Binding a mixed polar and nonpolar surface on a bacterial tautomerase

The site on this bacterial tautomerase sets leucine, alanine and cysteine among charged side chains and exposed backbone, spread over helices and loops. A binder must cover the nonpolar atoms while giving partners to any polar groups it takes away from water. The structures described here, and the direction of every change in binding, are computed and have not been confirmed by measurement.

The target sequence is: MPLLYVDLVEGRSALEVRALLDAIHDAVVEAFGVPERDRYQVVRTHPAHEIVTLDTGLGIDRSSRQVVLHVVSRRRPRELKQKFYELLASRLADRCGLDPADLIVAVTENDDEDWSFGLGRAQFLTGELK

The starting design, an 89-residue minibinder, is: SYEADLEEFLSVQKGGRVPKNNIKGFVIVIAYYAAKARVSEERVKRILAEIRREIARRLKPYAGQESISKEEARRVIRALFAKLEELLQ

Computed backbone of the complex, before any changes:
């Protein structure tokens, strides 16, 4: 059950954002094997000066179309995360025209006790979710 | 509608200019309309390839610029919708 934060530079219409979110979710479902209904996405748009992304010496040129994706998830195997990065880059290029150089992904992993989906319950601890 | 999506797109562009990269990204809106037309996934892919070529043609006069005016962007995007309609026939 991942929670995704999607940080964008302004300039995408609502329809463009919806299509981007759909493509991201499809990649999550395929890479992590989660149910389609496990979809939690929060989009934040920013003026260009509020997103600062340099290349850390990698030689990557980014544009104003950059997407910074933060994935909060319970622990996943290293191999699935590597496949996720590859699948996401290819899927967003194919379906959304996103240059892979414009995609930054960071994963933060946590445990069952770190989630509450409502009602003040920790649903992974109560057994309401697995 | 095409015109409503075009005007919403223009409304989220700050200032009087539209970055060419944002116009290139408009292909995703074209993909939405192509998919809504109930054509095969393979035909949608071919349509999008043609639309990308049309974007390049329509932006060629602006090759030295990073952005264009909203009026110029409106004309380009209307041409893309017209091209989509031609390709769906």
């Amino acid at each position: 059950m991942p929670l995704l934060y999607v940080d964008l530079v302004e300039g995408r219409s609502a329809l463009e954002v919806r299509a981007l979110l759909d493509a991201i979710h499809d990649a999550v479902v395929e890479a992590f094997g989660v149910p389609e209904r496990d979809r939690y996405q929060v989009v934040r748009t920013h003026p260009a000066h509020e997103i600062v992304t340099l290349d850390t010496g990698l030689g990557i040129d980014r544009s104003s179309r950059q997407v910074v994706l933060h994935v909060v998830s319970r622990r996943r195997p290293r191999e699935l995360k590597q496949k996720f990065y590859e699948l996401l880059a290819s899927r967003l290029a194919d379906r959304c025209g996103l240059d892979p150089a414009d995609l930054i992904v960071a994963v933060t992993e946590n445990d069952d006790e770190d989630w509450s989906f409502g009602l003040g319950r920790a649903q992974f601890l109560t057994g309401e979710l697995k | 509608s095409y015109e409503a999506d075009l005007e919403e797109f223009l409304s989220v562009q700050k200032g009087g200019r539209v970055p060419k990269n944002n116009i290139k990204g408009f292909v995703i809106v074209i993909a939405y309309y192509a998919a809504k037309a109930r054509v095969s996934e393979e035909r949608v892919k071919r349509i999008l390839a043609e639309i990308r070529r049309e974007i390049a043609r329509r932006l060629k006069p602006y090759a030295g610029q990073e952005s264009i005016s909203k009026e110029e962007a409106r004309r380009v995007i209307r041409a893309l919708f017209a091209k989509l309609e031609e390709l769906l026939q």

Initially, the binder's first helix and following loop lie along the target's Glu10 to Leu15. Its second helix meets the target's Leu15, Glu16, Ala19, Arg65 and Cys96. Each design is made from the best design so far and compared with it.

Computation places glycine in place of Val12, asparagine in place of Lys14 and phenylalanine in place of Ile28, taken together, far below the starting design. The original residues touch the target's Gly11, Glu10 and the patch around Cys96, respectively. The variant has no reliable bound structure, and no single mutation can be blamed.

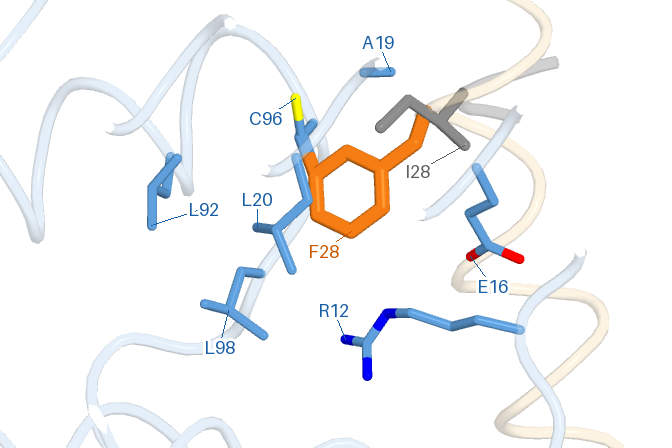
Phenylalanine in place of Ile28 near the target's Glu16, Ala19 and Cys96, with the old side chain gray, the new one orange and target residues blue. Throughout, dashed lines are the polar contacts of just the one model drawn; a bond that most other predictions lack is treated as absent in the text.

With lysine in place of Phe26, in the second helix, the predicted interaction gains greatly in strength. The phenylalanine only grazes the target's Glu16, whereas the lysine rests against it, forms a backbone hydrogen bond with it and also hydrogen-bonds to the target's Ser13. The binder's Ile28, Val29 and Tyr32 shift their contacts too, so the gain may reflect a reseating of the whole helix. This becomes the best design so far.

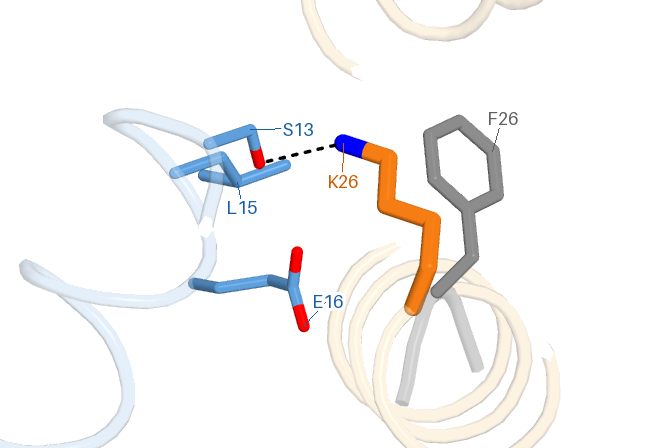
Lysine in place of Phe26, with the target's Ser13, Leu15 and Glu16.

Glutamate in place of Lys60 is predicted to leave affinity about the same. Neither side chain at this third-helix position keeps contact with the target, which probably explains why reversing the charge matters so little. The mutation is not kept.

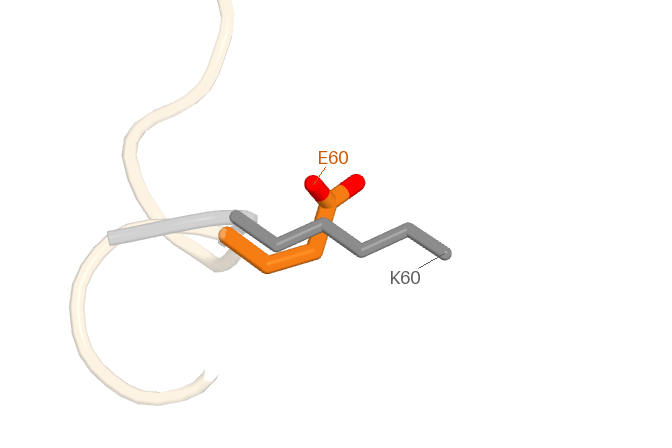
Glutamate in place of Lys60, with no target residue close enough to be drawn.

The complex bearing histidine in place of Glu8 is predicted to be looser. From the first helix, the glutamate hydrogen-bonds to the backbone of the target's Ala14, while histidine merely leans on the neighbouring Ser13. The bond from the binder's Lys26 to Ser13 also disappears. A carboxylate seems better suited to the exposed backbone here, and Glu8 stays.

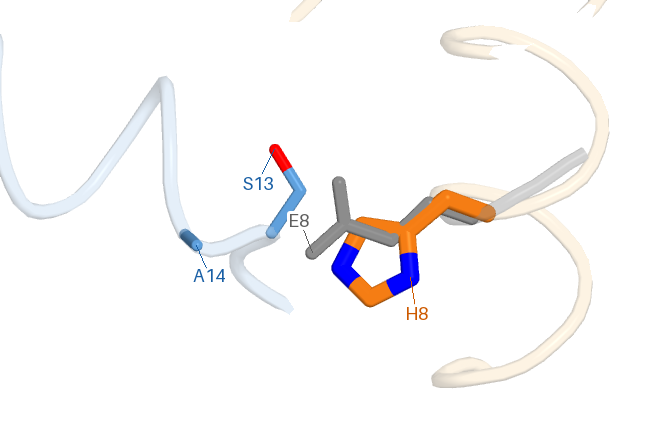
Histidine in place of Glu8, with the target's Ser13 and Ala14.

Arginine in place of Tyr33 is predicted to impair binding severely. The tyrosine, in the second helix, covers the target's Leu15 and Ala19 and hydrogen-bonds to its Asp22. Arginine could in principle pair with that aspartate, yet no dependable complex emerges, suggesting that a charged group is a poor replacement for nonpolar cover.

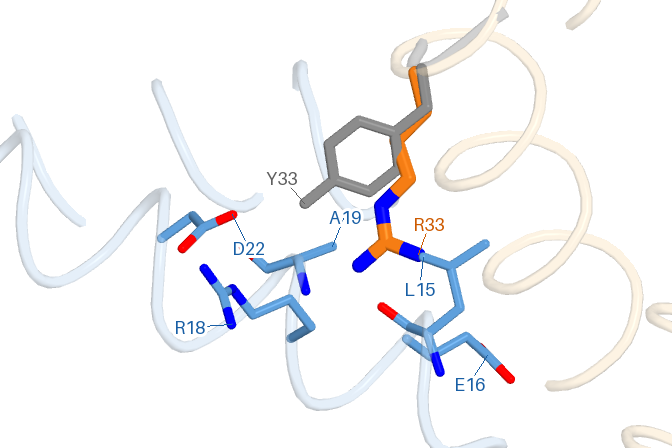
Arginine in place of Tyr33, laid onto the earlier pose, with the target's Leu15, Ala19 and Asp22.

Modelling puts phenylalanine in place of Val29 far below the best design so far. The valine sits among the target's Leu15, Glu16, Ala19 and Cys96. The ring no longer touches Cys96, and the binder's Lys26 loses its hold on Ser13 and Glu16, as if the extra bulk props the second helix away from the target.

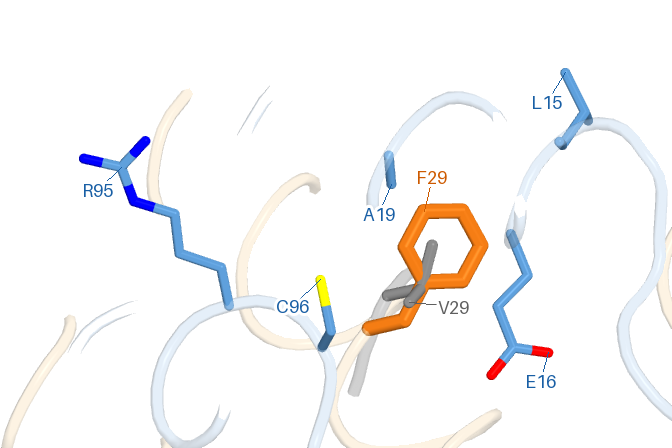
Phenylalanine in place of Val29, with the target's Leu15, Glu16, Ala19 and Cys96.

With glutamate in place of Lys14, phenylalanine in place of Asn22 and isoleucine in place of Tyr33, the predicted interaction roughly keeps its strength. Glu14 brings a like charge near the target's Glu10, and Ile33 retains Leu15 but gives up Ala19 and Asp22. Phe22 trades a hydrogen bond to the target's Arg65 for broader contact with Glu10, Gly11, Ser64 and Arg65, while the binder's Lys26 gains a salt bridge to Glu16. Gains and losses may cancel, and none of the mutations is retained.

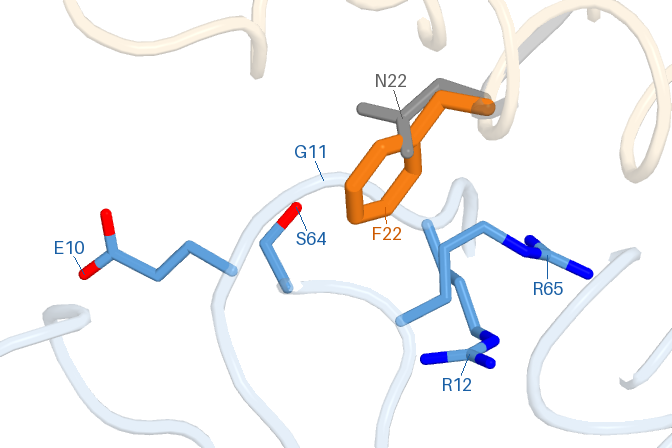
Phenylalanine in place of Asn22, with the target's Glu10, Gly11, Ser64 and Arg65.

Alanine in place of Val12 is predicted to reduce affinity sharply. The valine, in the first helix, lies against the target's Gly11, which alanine hardly reaches. Because glycine has no side chain, the binder presumably must supply the bulk to close this gap. New contacts elsewhere, including a salt bridge from the binder's Lys14 to the target's Glu10, do not compensate.

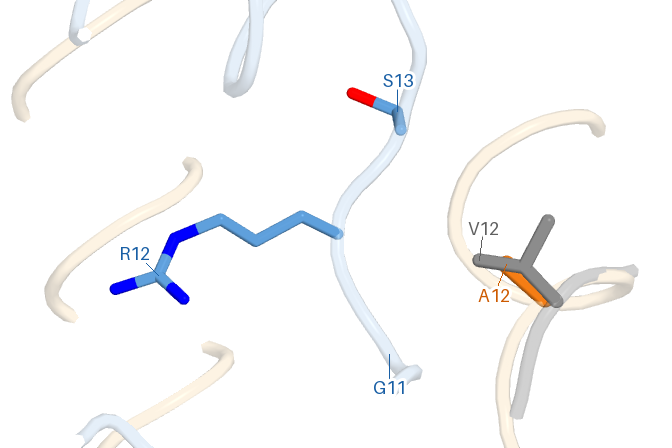
Alanine in place of Val12, with the target's Gly11, Arg12 and Ser13.

The complex bearing valine in place of Ile30 is likely tighter, according to the prediction. Both side chains only brush the target's Leu15 from the second helix, so the contacts do not explain the gain. Val30 joins Lys26 in the best design so far.

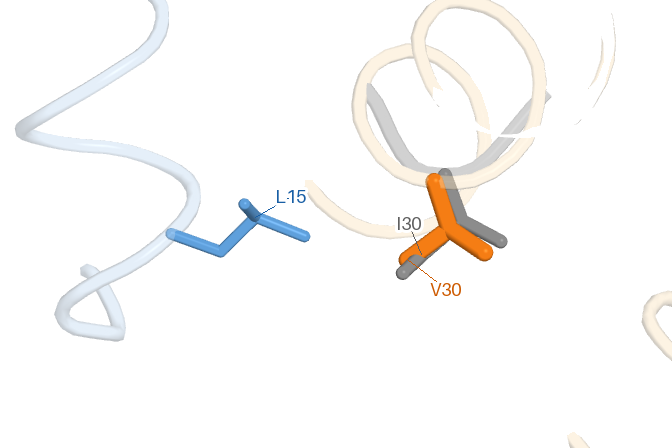
Valine in place of Ile30, with the target's Leu15.

Leucine in place of Phe9, isoleucine in place of Val29 and histidine in place of Tyr33 are together expected to weaken binding greatly. The binder's Phe9 had rested on the target's Ser13, and the other two had shared Leu15 and Ala19. Crowding at position 29 and added polarity at 33 are plausible causes, but the variant settles into no trustworthy arrangement.

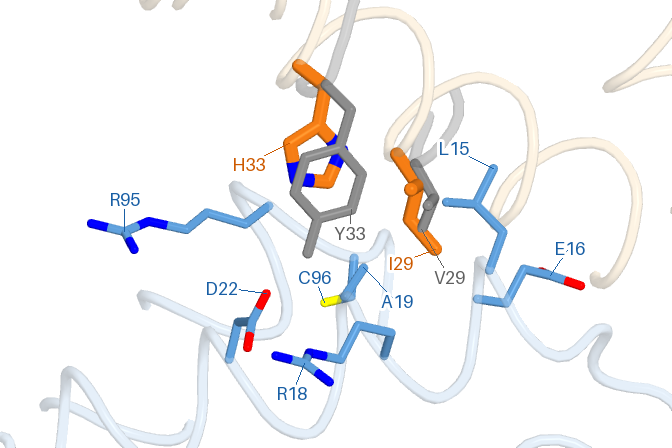
Isoleucine in place of Val29 and histidine in place of Tyr33, with the target's Leu15, Ala19, Asp22 and Cys96.

The calculation sets glutamine in place of Phe9, histidine in place of Lys26 and histidine in place of Val29 far below the best design so far. Gln9 finds a hydrogen bond to the backbone of the target's Gly11, but His26 forfeits the bonds to Ser13 and Glu16, and His29 loses Leu15 and Cys96. This fits a need for a compact residue at 29, although the effects cannot be separated.

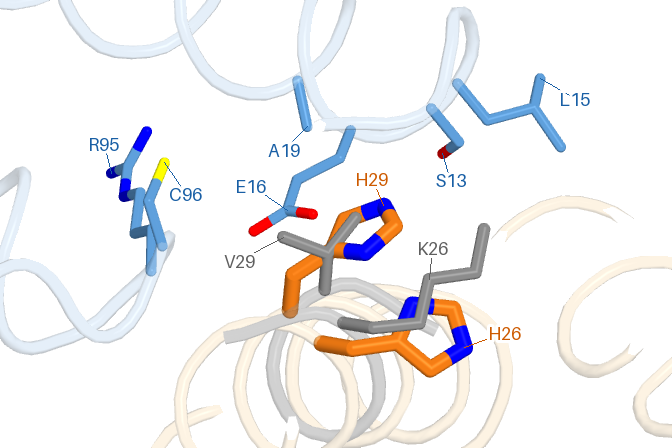
Histidines in place of Val29 and Lys26, with the target's Ser13, Leu15, Glu16 and Cys96.

With lysine in place of Val12, proline in place of Asn21 and threonine in place of Ile28, the modelled interaction loses much of its strength. The new residues still touch the same target partners: Gly11, Arg65, and Cys96 with Gly97, respectively. The binder's Arg52 loses its hydrogen bond to the backbone of the target's Ala93, but the contacts explain little. Putting polar groups where nonpolar ones lay may contribute.

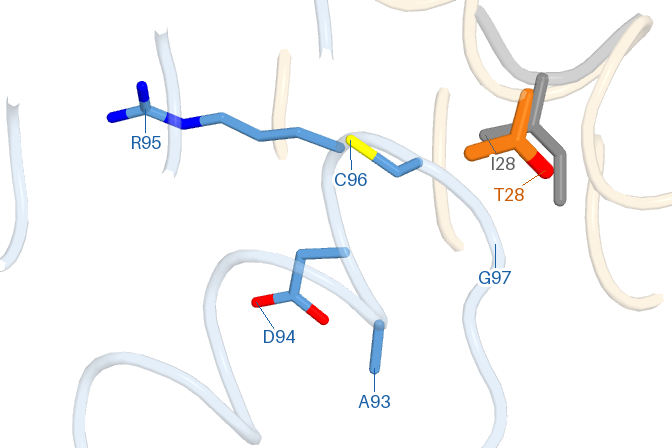
Threonine in place of Ile28, with the target's Cys96 and Gly97.

Glutamate in place of Val12, glutamate in place of Lys14 and asparagine in place of Val29 are predicted to lower affinity steeply, leaving no credible docking. Two nonpolar contacts become polar, and two acids arrive near the target's Glu10. Since Glu14 was tolerated in another combination, the lost valines are the likelier cause.

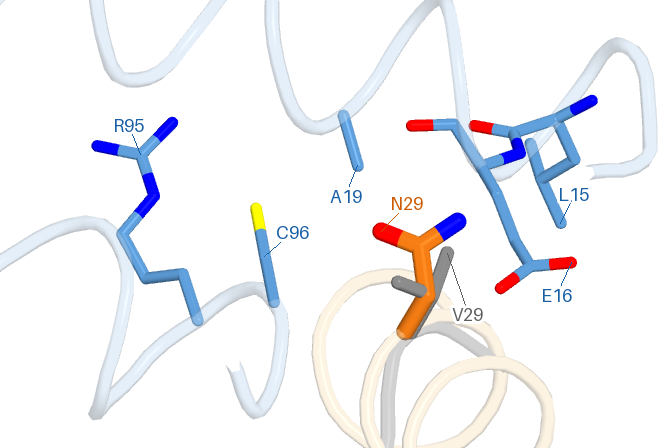
Asparagine in place of Val29, laid onto the earlier pose, with the target's Leu15, Ala19 and Cys96.

The complex bearing threonine in place of Asp5, leucine in place of Asn21 and serine in place of Tyr32 is predicted to be far looser, and its geometry is uncertain. The original residues graze the target's Leu15, touch Arg65 and lie against Arg95, respectively. Serine cannot offer arginine the broad face of a ring, though any of the three mutations could be responsible.

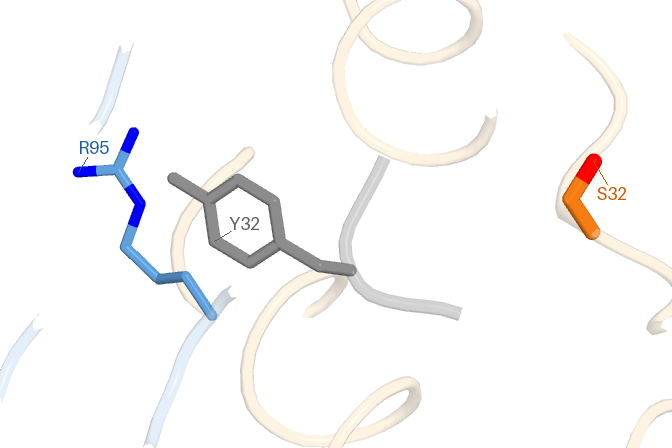
Serine in place of Tyr32, laid onto the earlier pose, with the target's Arg95.

Lysine in place of Arg52 hardly moves predicted binding. From the third helix, the arginine hydrogen-bonds to the backbone of the target's Ala93, whereas lysine only skims Ala93 and Asp94. That peripheral bond apparently contributes little, and the best design so far is unchanged.

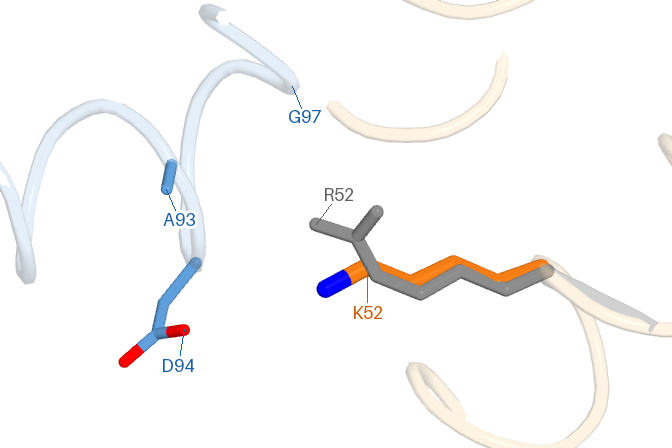
Lysine in place of Arg52, with the target's Ala93, Asp94 and Gly97.

Prediction ranks serine in place of Asp5, lysine in place of Glu8 and isoleucine in place of Val30 far below the best design so far, with no well-defined complex. The combination removes the carboxylate that bonds to the backbone of the target's Ala14, strips a second acid from the first helix and undoes the gain at position 30. Each could contribute.

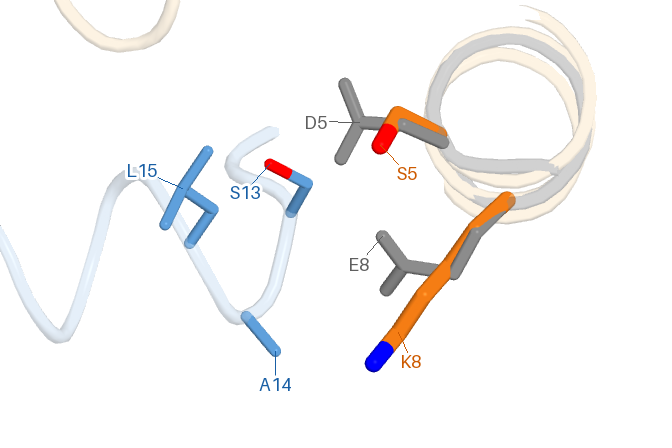
Lysine in place of Glu8 and serine in place of Asp5, laid onto the earlier pose, with the target's Ser13, Ala14 and Leu15.

With lysine in place of Asp5 alone, the predicted interaction loses a great deal of strength and the binder finds no consistent position. The aspartate makes only glancing contact with the target's Leu15, too little to explain this. Its negative charge may matter, perhaps by stabilizing the start of the binder's first helix.

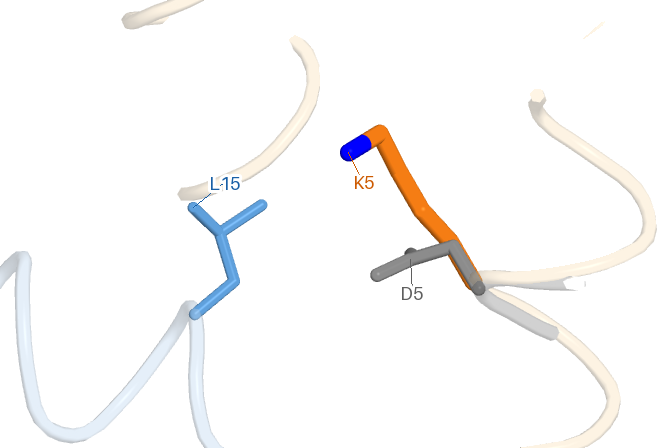
Lysine in place of Asp5, laid onto the earlier pose, with the target's Leu15.

Proline in place of Lys14, phenylalanine in place of Lys26 and alanine in place of Pro61 are together predicted to enhance affinity. Pro14 keeps the contact with the target's Glu10 and may stiffen the binder's loop, while Ala61 makes no lasting contact. The restored Phe26 lacks the bond to the target's Ser13 but, unlike at the start, keeps both close contact and the backbone hydrogen bond with Glu16, so that seating does not require lysine. The binder's Tyr33 adds a hydrogen bond to the backbone of the target's Ala19. No mutation can be credited alone, and all three are kept.

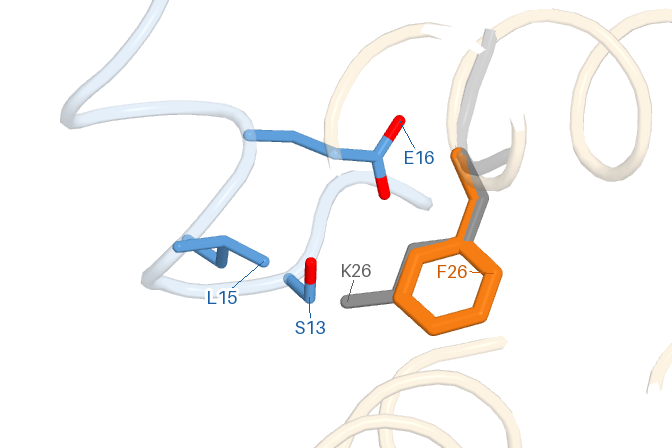
Phenylalanine in place of Lys26, with the target's Ser13, Leu15 and Glu16.

This design is the best overall, with a confidently modelled interface and far better predicted binding than the start, from which it differs only at Pro14, Val30 and Ala61.

Its sequence is: SYEADLEEFLSVQPGGRVPKNNIKGFVIVVAYYAAKARVSEERVKRILAEIRREIARRLKAYAGQESISKEEARRVIRALFAKLEELLQ

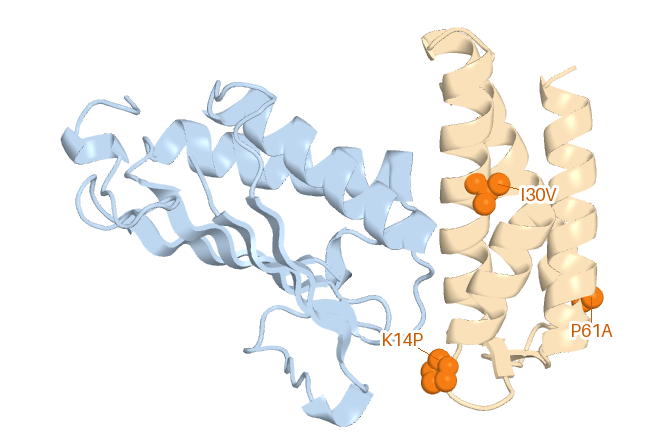
The final complex, with the target pale blue, the binder pale orange and side chains that differ from the start as orange spheres.

The predictions favor a close nonpolar fit bordered by hydrogen bonds. The binder needs valine's compact shape at 29, among the target's Leu15, Ala19 and Cys96, and valine's bulk at 12, against Gly11. Tyr33 suits the target's Leu15, Ala19 and Asp22, although isoleucine is tolerated in one combination. Acids are preferred at binder positions 5 and 8, the latter facing the backbone of Ala14, and valine is preferred to isoleucine at 30. Position 26 can be lysine or, in the final context, phenylalanine, seated against the target's Glu16. Ile28 and Tyr32 cover the target's Arg95 to Gly97, but were never changed alone. The same predictions argue against a ring at 29, a smaller residue at 12, histidine at 8 and positive charge at 5 or 33.